User: The target is a bacterial peptidyl-prolyl cis-trans isomerase.

Target sequence: MQAEIHTEKGLMKVDFYSDDAPNTVKNFTDLAKKGFYDGLTFHRVIPDFVIQGGCPNGTGTGGPGYHIDCETKGENQYHDRGVLSMAHAGLNTGGSQFFVCHSRTNTAHLDGKHTCFGKVTEGLDVIDAIEAGDKIEKIVVVE

Starting binder sequence: PQYLRVIFKHVAKKEGLSKKEAKKYYPYFVKLQEQLEKKGIGSHYLVVSDKELLKLIKEVAKQ

Expert: All structures and effects on binding described here are computed predictions, not laboratory measurements.

User: What does Leu46→Phe do in the binder's loop?

Expert: It is predicted to stabilize the complex greatly, and this becomes the working design. Leucine rests against the target's Phe49 and Phe99, with a backbone hydrogen bond to Gln52. Phenylalanine keeps these and also reaches target Ala87, Leu110 and His114. The larger ring probably fills this mostly hydrophobic pocket better, outweighing a lost contact between binder Val6 and target Asp48.

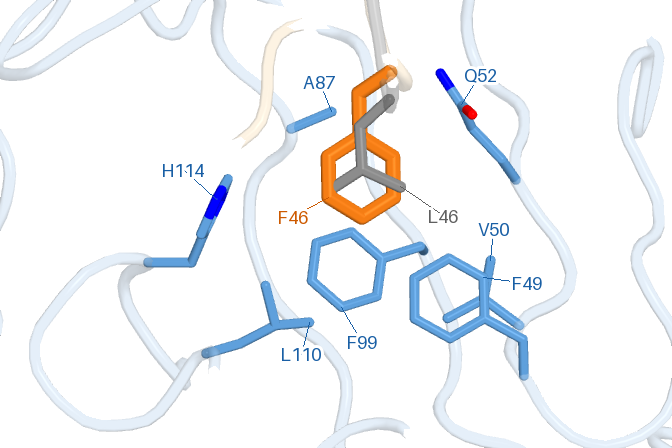
Leu46→Phe, with the old side chain gray, the new one orange and target residues, including Phe49, Phe99 and Leu110, blue. Each close-up shows one of several predicted models, with close polar atoms joined by dashes; the description keeps to bonds found in a majority of the models.

User: How about His10→Glu in helix 1 together with Phe46→Met?

Expert: The pair is predicted to destabilize the complex strongly, so neither change stays. Glu10 keeps histidine's contact with target Ile46 and adds Pro47. Met46 gains target Val50 but loses Ala87 and Leu110. A flexible chain may fill the pocket less well than a ring, though the glutamate could also contribute.

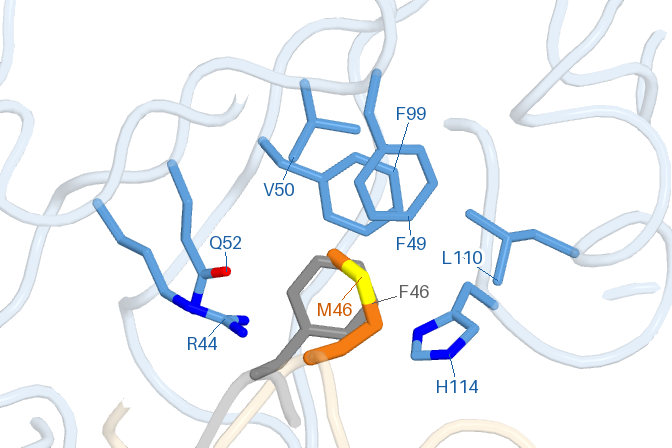
Phe46→Met among target Phe49, Val50, Phe99 and Leu110.

User: And Tyr3→Trp in helix 1, with His44→Ile in the loop?

Expert: These changes are predicted to stabilize the complex, and both join the working design. Trp3 lies against target Asn106 and His109, as tyrosine does, but offers a broader ring. Ile44 meets target Ala89, whereas histidine has no steady partner. Binder Ser43 also gains a backbone hydrogen bond with target Ala89 and shifts its packing there from His114. Either change could account for the gain.

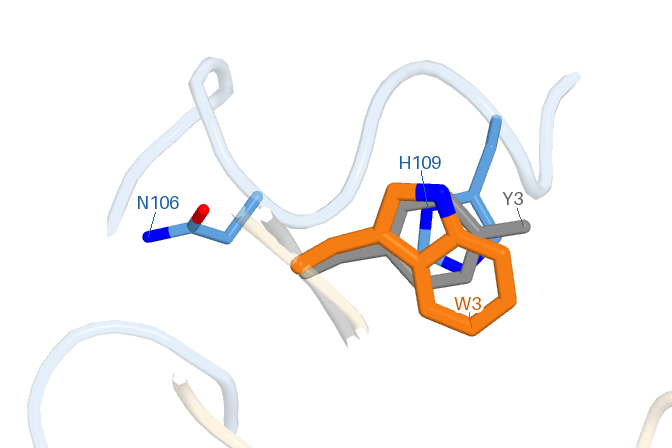
Tyr3→Trp beside target Asn106 and His109.

User: What happens with Ile7→Thr in helix 1 and Asp50→Pro in helix 3?

Expert: A much less stable complex is predicted, and the working design stands. Thr7 keeps isoleucine's contact with target Phe49 and adds Ile46, but proline cannot replace aspartate's salt bridge to target Arg44. The binder shifts, and its Ser43 lets go of target Ala89. Losing the charge pair is a plausible cause, although this design does not isolate it.

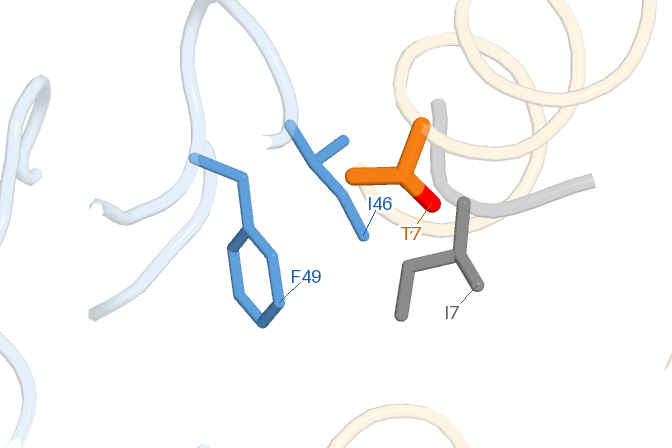
Ile7→Thr next to target Ile46 and Phe49.

User: What about Glu37→Met in helix 2 and Tyr45→Val in the loop?

Expert: Together they are predicted to destabilize the complex sharply, and both are dropped. Met37 still touches target Lys113, but without glutamate's salt bridge. Val45 keeps the backbone hydrogen bond to target Arg44 and leans on Arg44 and Ile46, giving up tyrosine's contact with Phe49 and hydrogen bond to His109. Binder Ser43 also loses its hydrogen bonds to target Ala89 and His114. The new packing apparently cannot replace these polar links.

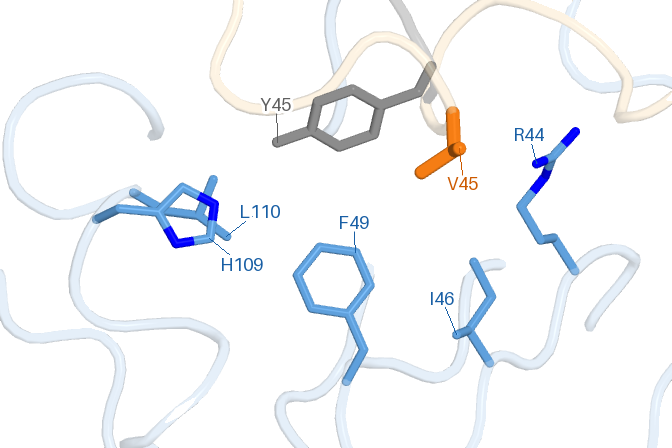
Tyr45→Val with target Arg44, Ile46, Phe49 and His109.

User: How does the binder fare with Trp3→His and, in the loop, Ser49→Val?

Expert: The complex is predicted to be far less stable, so the working design stays. His3 meets the same target residues as tryptophan, Asn106 and His109, with a smaller, more polar ring. Val49 settles against target Thr59, which serine only grazes. Binder Val48 gains a backbone hydrogen bond to target Arg44, while binder Ser43 loses target Ala89. Reduced ring surface may matter, but the two changes cannot be separated.

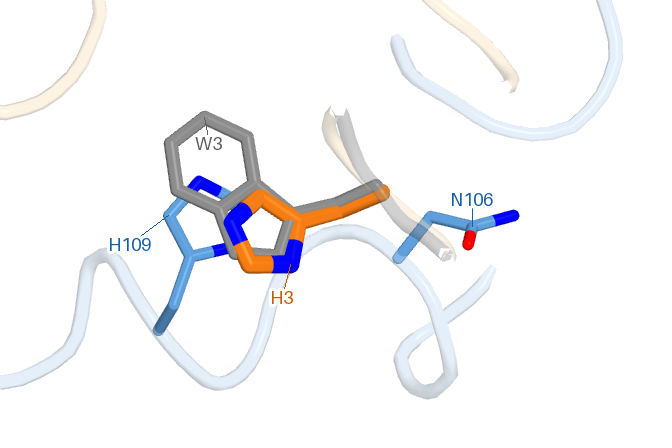
Trp3→His near target Asn106 and His109.

User: What does Val6→Thr do in helix 1?

Expert: It is predicted to leave stability about the same, and it is not adopted. Threonine retains valine's contact with target Asn106, adds a hydrogen bond to it and touches Asp48. The new bond may only repay the cost of taking a hydroxyl group away from water.

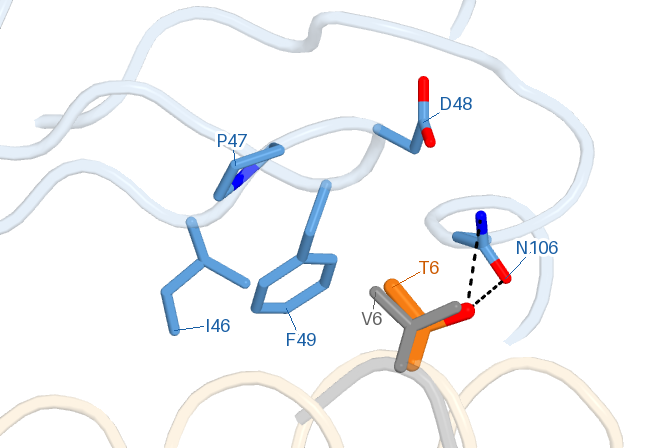
Val6→Thr with target Asp48, Phe49 and Asn106.

User: And Ile41→Met in the loop, with Leu53→Met in helix 3?

Expert: Predicted stability is essentially unchanged, and the working design remains. Ile41 only brushes target Ala89 and Gly90, and Met41 brushes just Ala89. Met53 loses leucine's faint contact with target Arg44. Both positions seem peripheral. Binder Ser43 again loses target Ala89 as binder Val48 bonds to target Arg44, so that exchange need not be costly in itself.

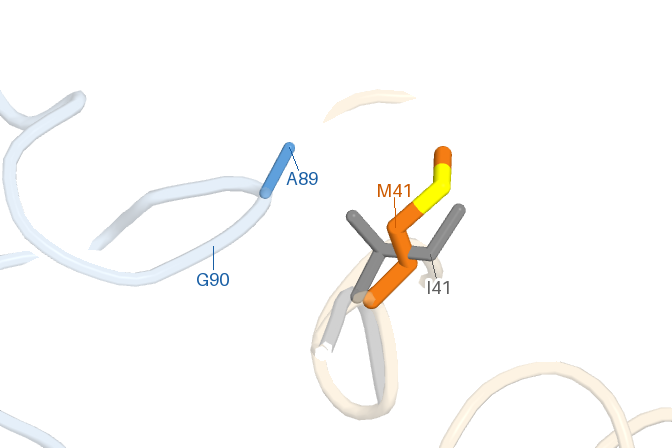
Ile41→Met beside target Ala89 and Gly90.

User: What comes of Gln2→Arg and Ile7→Trp, both in helix 1?

Expert: They are predicted to stabilize the complex, and the working design takes on both. Arg2 rests on target Thr105, which glutamine hardly reaches. Trp7 extends beyond isoleucine's partner, target Phe49, to Arg44 and Ile46. Binder Trp3 and Val6 now meet target Phe49 as binder Tyr45 and Phe46 leave it. Broader packing by helix 1 may explain the gain, though neither change can be credited alone.

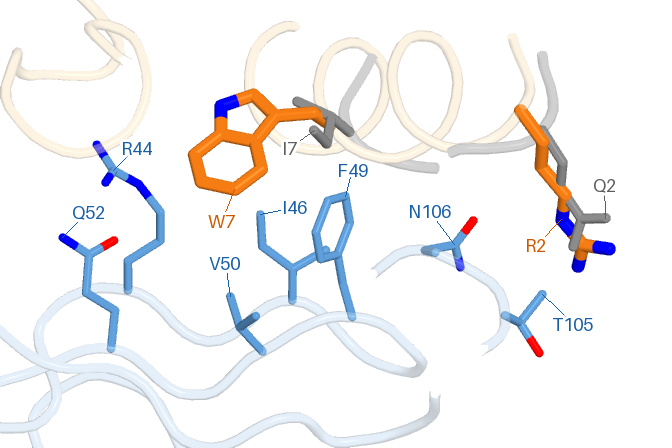
Ile7→Trp and Gln2→Arg with target Arg44, Ile46, Phe49 and Thr105.

User: What about Asp50→Trp by itself?

Expert: This change is predicted to destabilize the complex severely and is set aside. Aspartate forms a salt bridge with target Arg44, which a bulky neutral ring cannot do. That loss is a likely cause, but the modelled binding position is too uncertain to say what tryptophan touches.

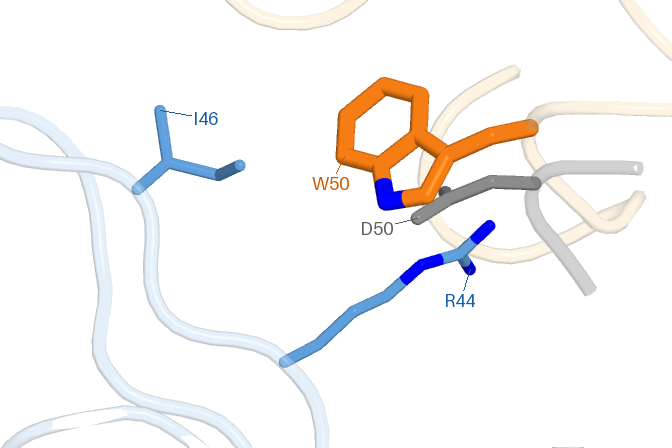
Asp50→Trp with target Arg44 and Ile46.

User: How do Trp3→Tyr and Phe46→Leu do together?

Expert: A large destabilization of the complex is predicted, so neither is kept. In the working design, Trp3 touches target Phe49, Asn106 and His109, and Phe46 sits among target Ala87, Phe99, Leu110 and His114. With the smaller starting residues restored, the binder has no reliable placement. This fits the earlier preference for phenylalanine, while tyrosine's share is unknown.

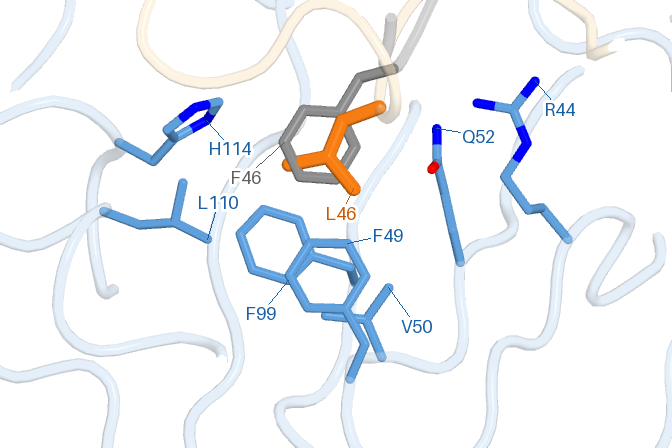
Phe46→Leu with target Phe49, Phe99, Leu110 and His114.

User: What does Phe46→Glu do?

Expert: It is predicted to destabilize the complex greatly, and phenylalanine stays. The new contacts cannot be assigned with confidence. The ring's partners include target Ala87, Phe99 and Leu110, a nonpolar group that probably offers little compensation for stripping water from a charged carboxylate.

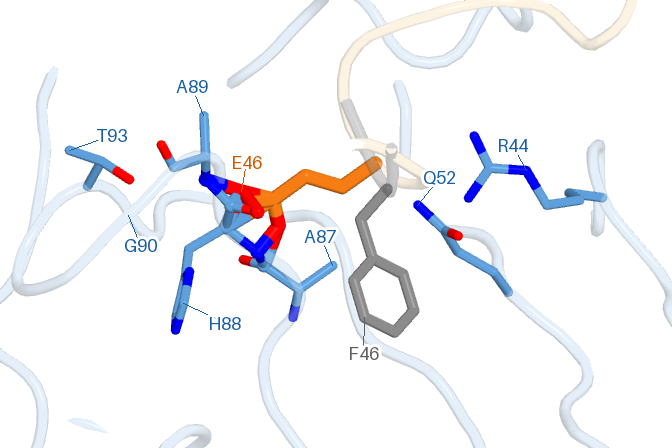
Phe46→Glu with target Arg44, Gln52, Ala87 and His88.

User: And Asp50→His?

Expert: The prediction is a far less stable complex, so the working design keeps aspartate. Histidine is polar but lacks the negative charge that pairs with target Arg44, and its own placement is uncertain. Taken with proline and tryptophan, it suggests that this position needs the charge.

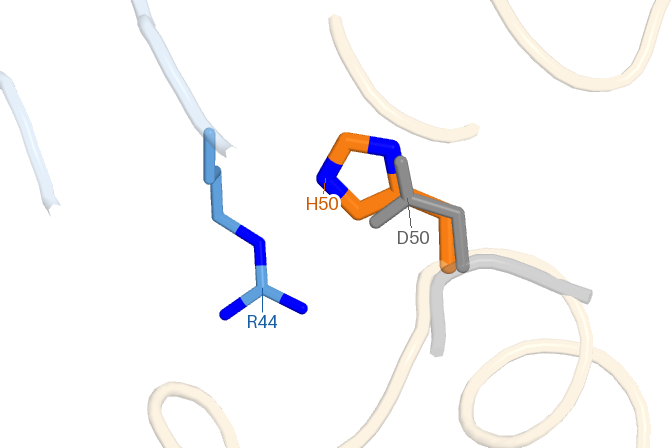
Asp50→His with target Arg44.

User: What happens with Trp7→Ile plus Phe46→Leu?

Expert: This combination is predicted to destabilize the complex strongly and is not carried forward. Ile7 keeps target Phe49 but loses Arg44 and Ile46. Leu46 touches target Phe49 and Phe99, missing the ring's contacts with Ala87, Leu110 and His114. Binder Trp3 and Val6 also leave target Phe49 as binder Tyr45 returns to it. Thinner packing at both sites is a reasonable explanation.

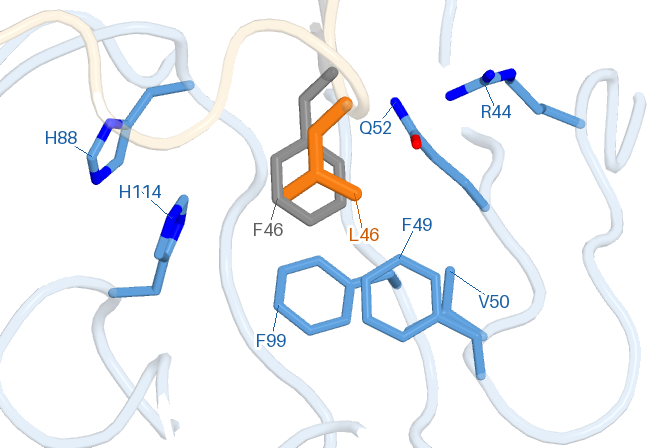
Phe46→Leu near target Phe49, Gln52, Phe99 and His114.

User: How about Trp3→Asn alone?

Expert: The change is predicted to destabilize the complex heavily, so tryptophan remains. Its ring spans target Phe49, Asn106 and His109, while asparagine's position cannot be trusted. A short polar amide probably cannot cover that surface. As a single change, it shows that position 3 matters to the prediction in its own right.

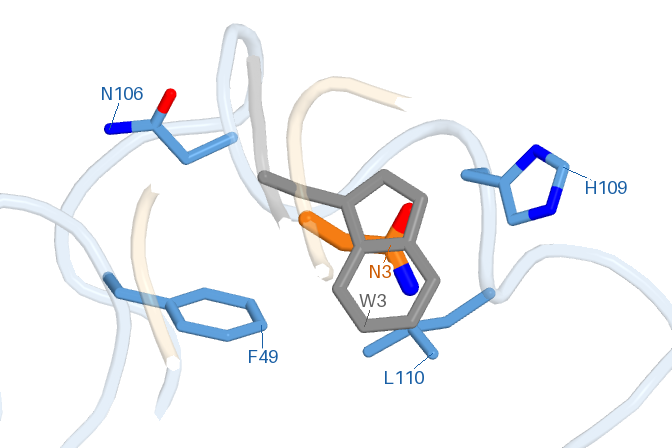
Trp3→Asn with target Phe49, Asn106 and His109.

User: What do Ile41→Thr and Phe46→Asp do?

Expert: They are predicted to make the complex far less stable, and the working design is unchanged. Neither new residue can be placed reliably. Ile41 merely skims target Ala89 and Gly90, whereas Phe46 occupies the pocket by target Phe99 and Leu110. Aspartate is the likelier cause, given the result for glutamate, though threonine may contribute.

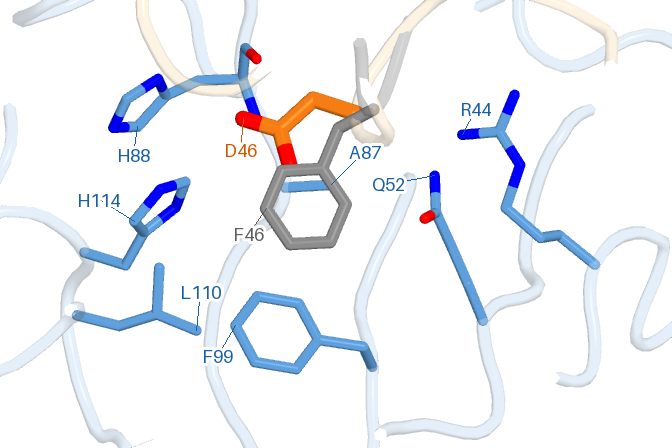
Phe46→Asp with target Ala87, Phe99, Leu110 and His114.

User: Which design comes out best overall?

Expert: The working design carrying Gln2→Arg, Tyr3→Trp, Ile7→Trp, His44→Ile and Leu46→Phe does. It is predicted to form a far more stable complex than the starting binder, with a confidently modelled interface.

Final sequence: PRWLRVWFKHVAKKEGLSKKEAKKYYPYFVKLQEQLEKKGIGSIYFVVSDKELLKLIKEVAKQ

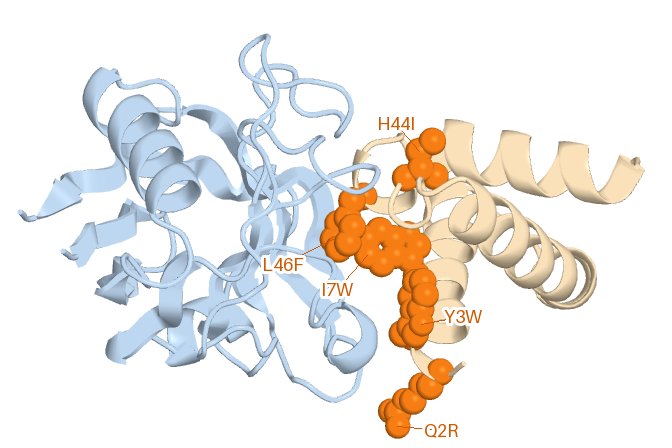
The whole final complex, with the target pale blue, the binder pale orange and side chains that differ from the start as orange spheres.

User: What does this target want from a binder?

Expert: The predictions favor phenylalanine at binder position 46, in the pocket formed by target Ala87, Phe99, Leu110 and His114. Around it, the binder's loop from Ser43 to Val48 makes backbone hydrogen bonds to target Ala89, Arg44 and Gln52. Its nonpolar Ile44 and Val47 lie against target Ala89, and its Tyr45 hydrogen bonds to target His109.

On helix 1, they favor large aromatic side chains at positions 3 and 7 around target Phe49, although Trp7 is only ever assessed alongside another change. They also favor a negative charge at binder position 50, opposite target Arg44. The case for binder Glu37, paired with target Lys113, and binder Arg2, on target Thr105, is less direct.

The predictions argue against aliphatic or acidic residues at binder position 46, small polar ones at 3, replacing Asp50, and giving up Glu37 and Tyr45 together. Conservative changes at binder positions 6, 41 and 53 make little predicted difference, even when one adds a hydrogen bond.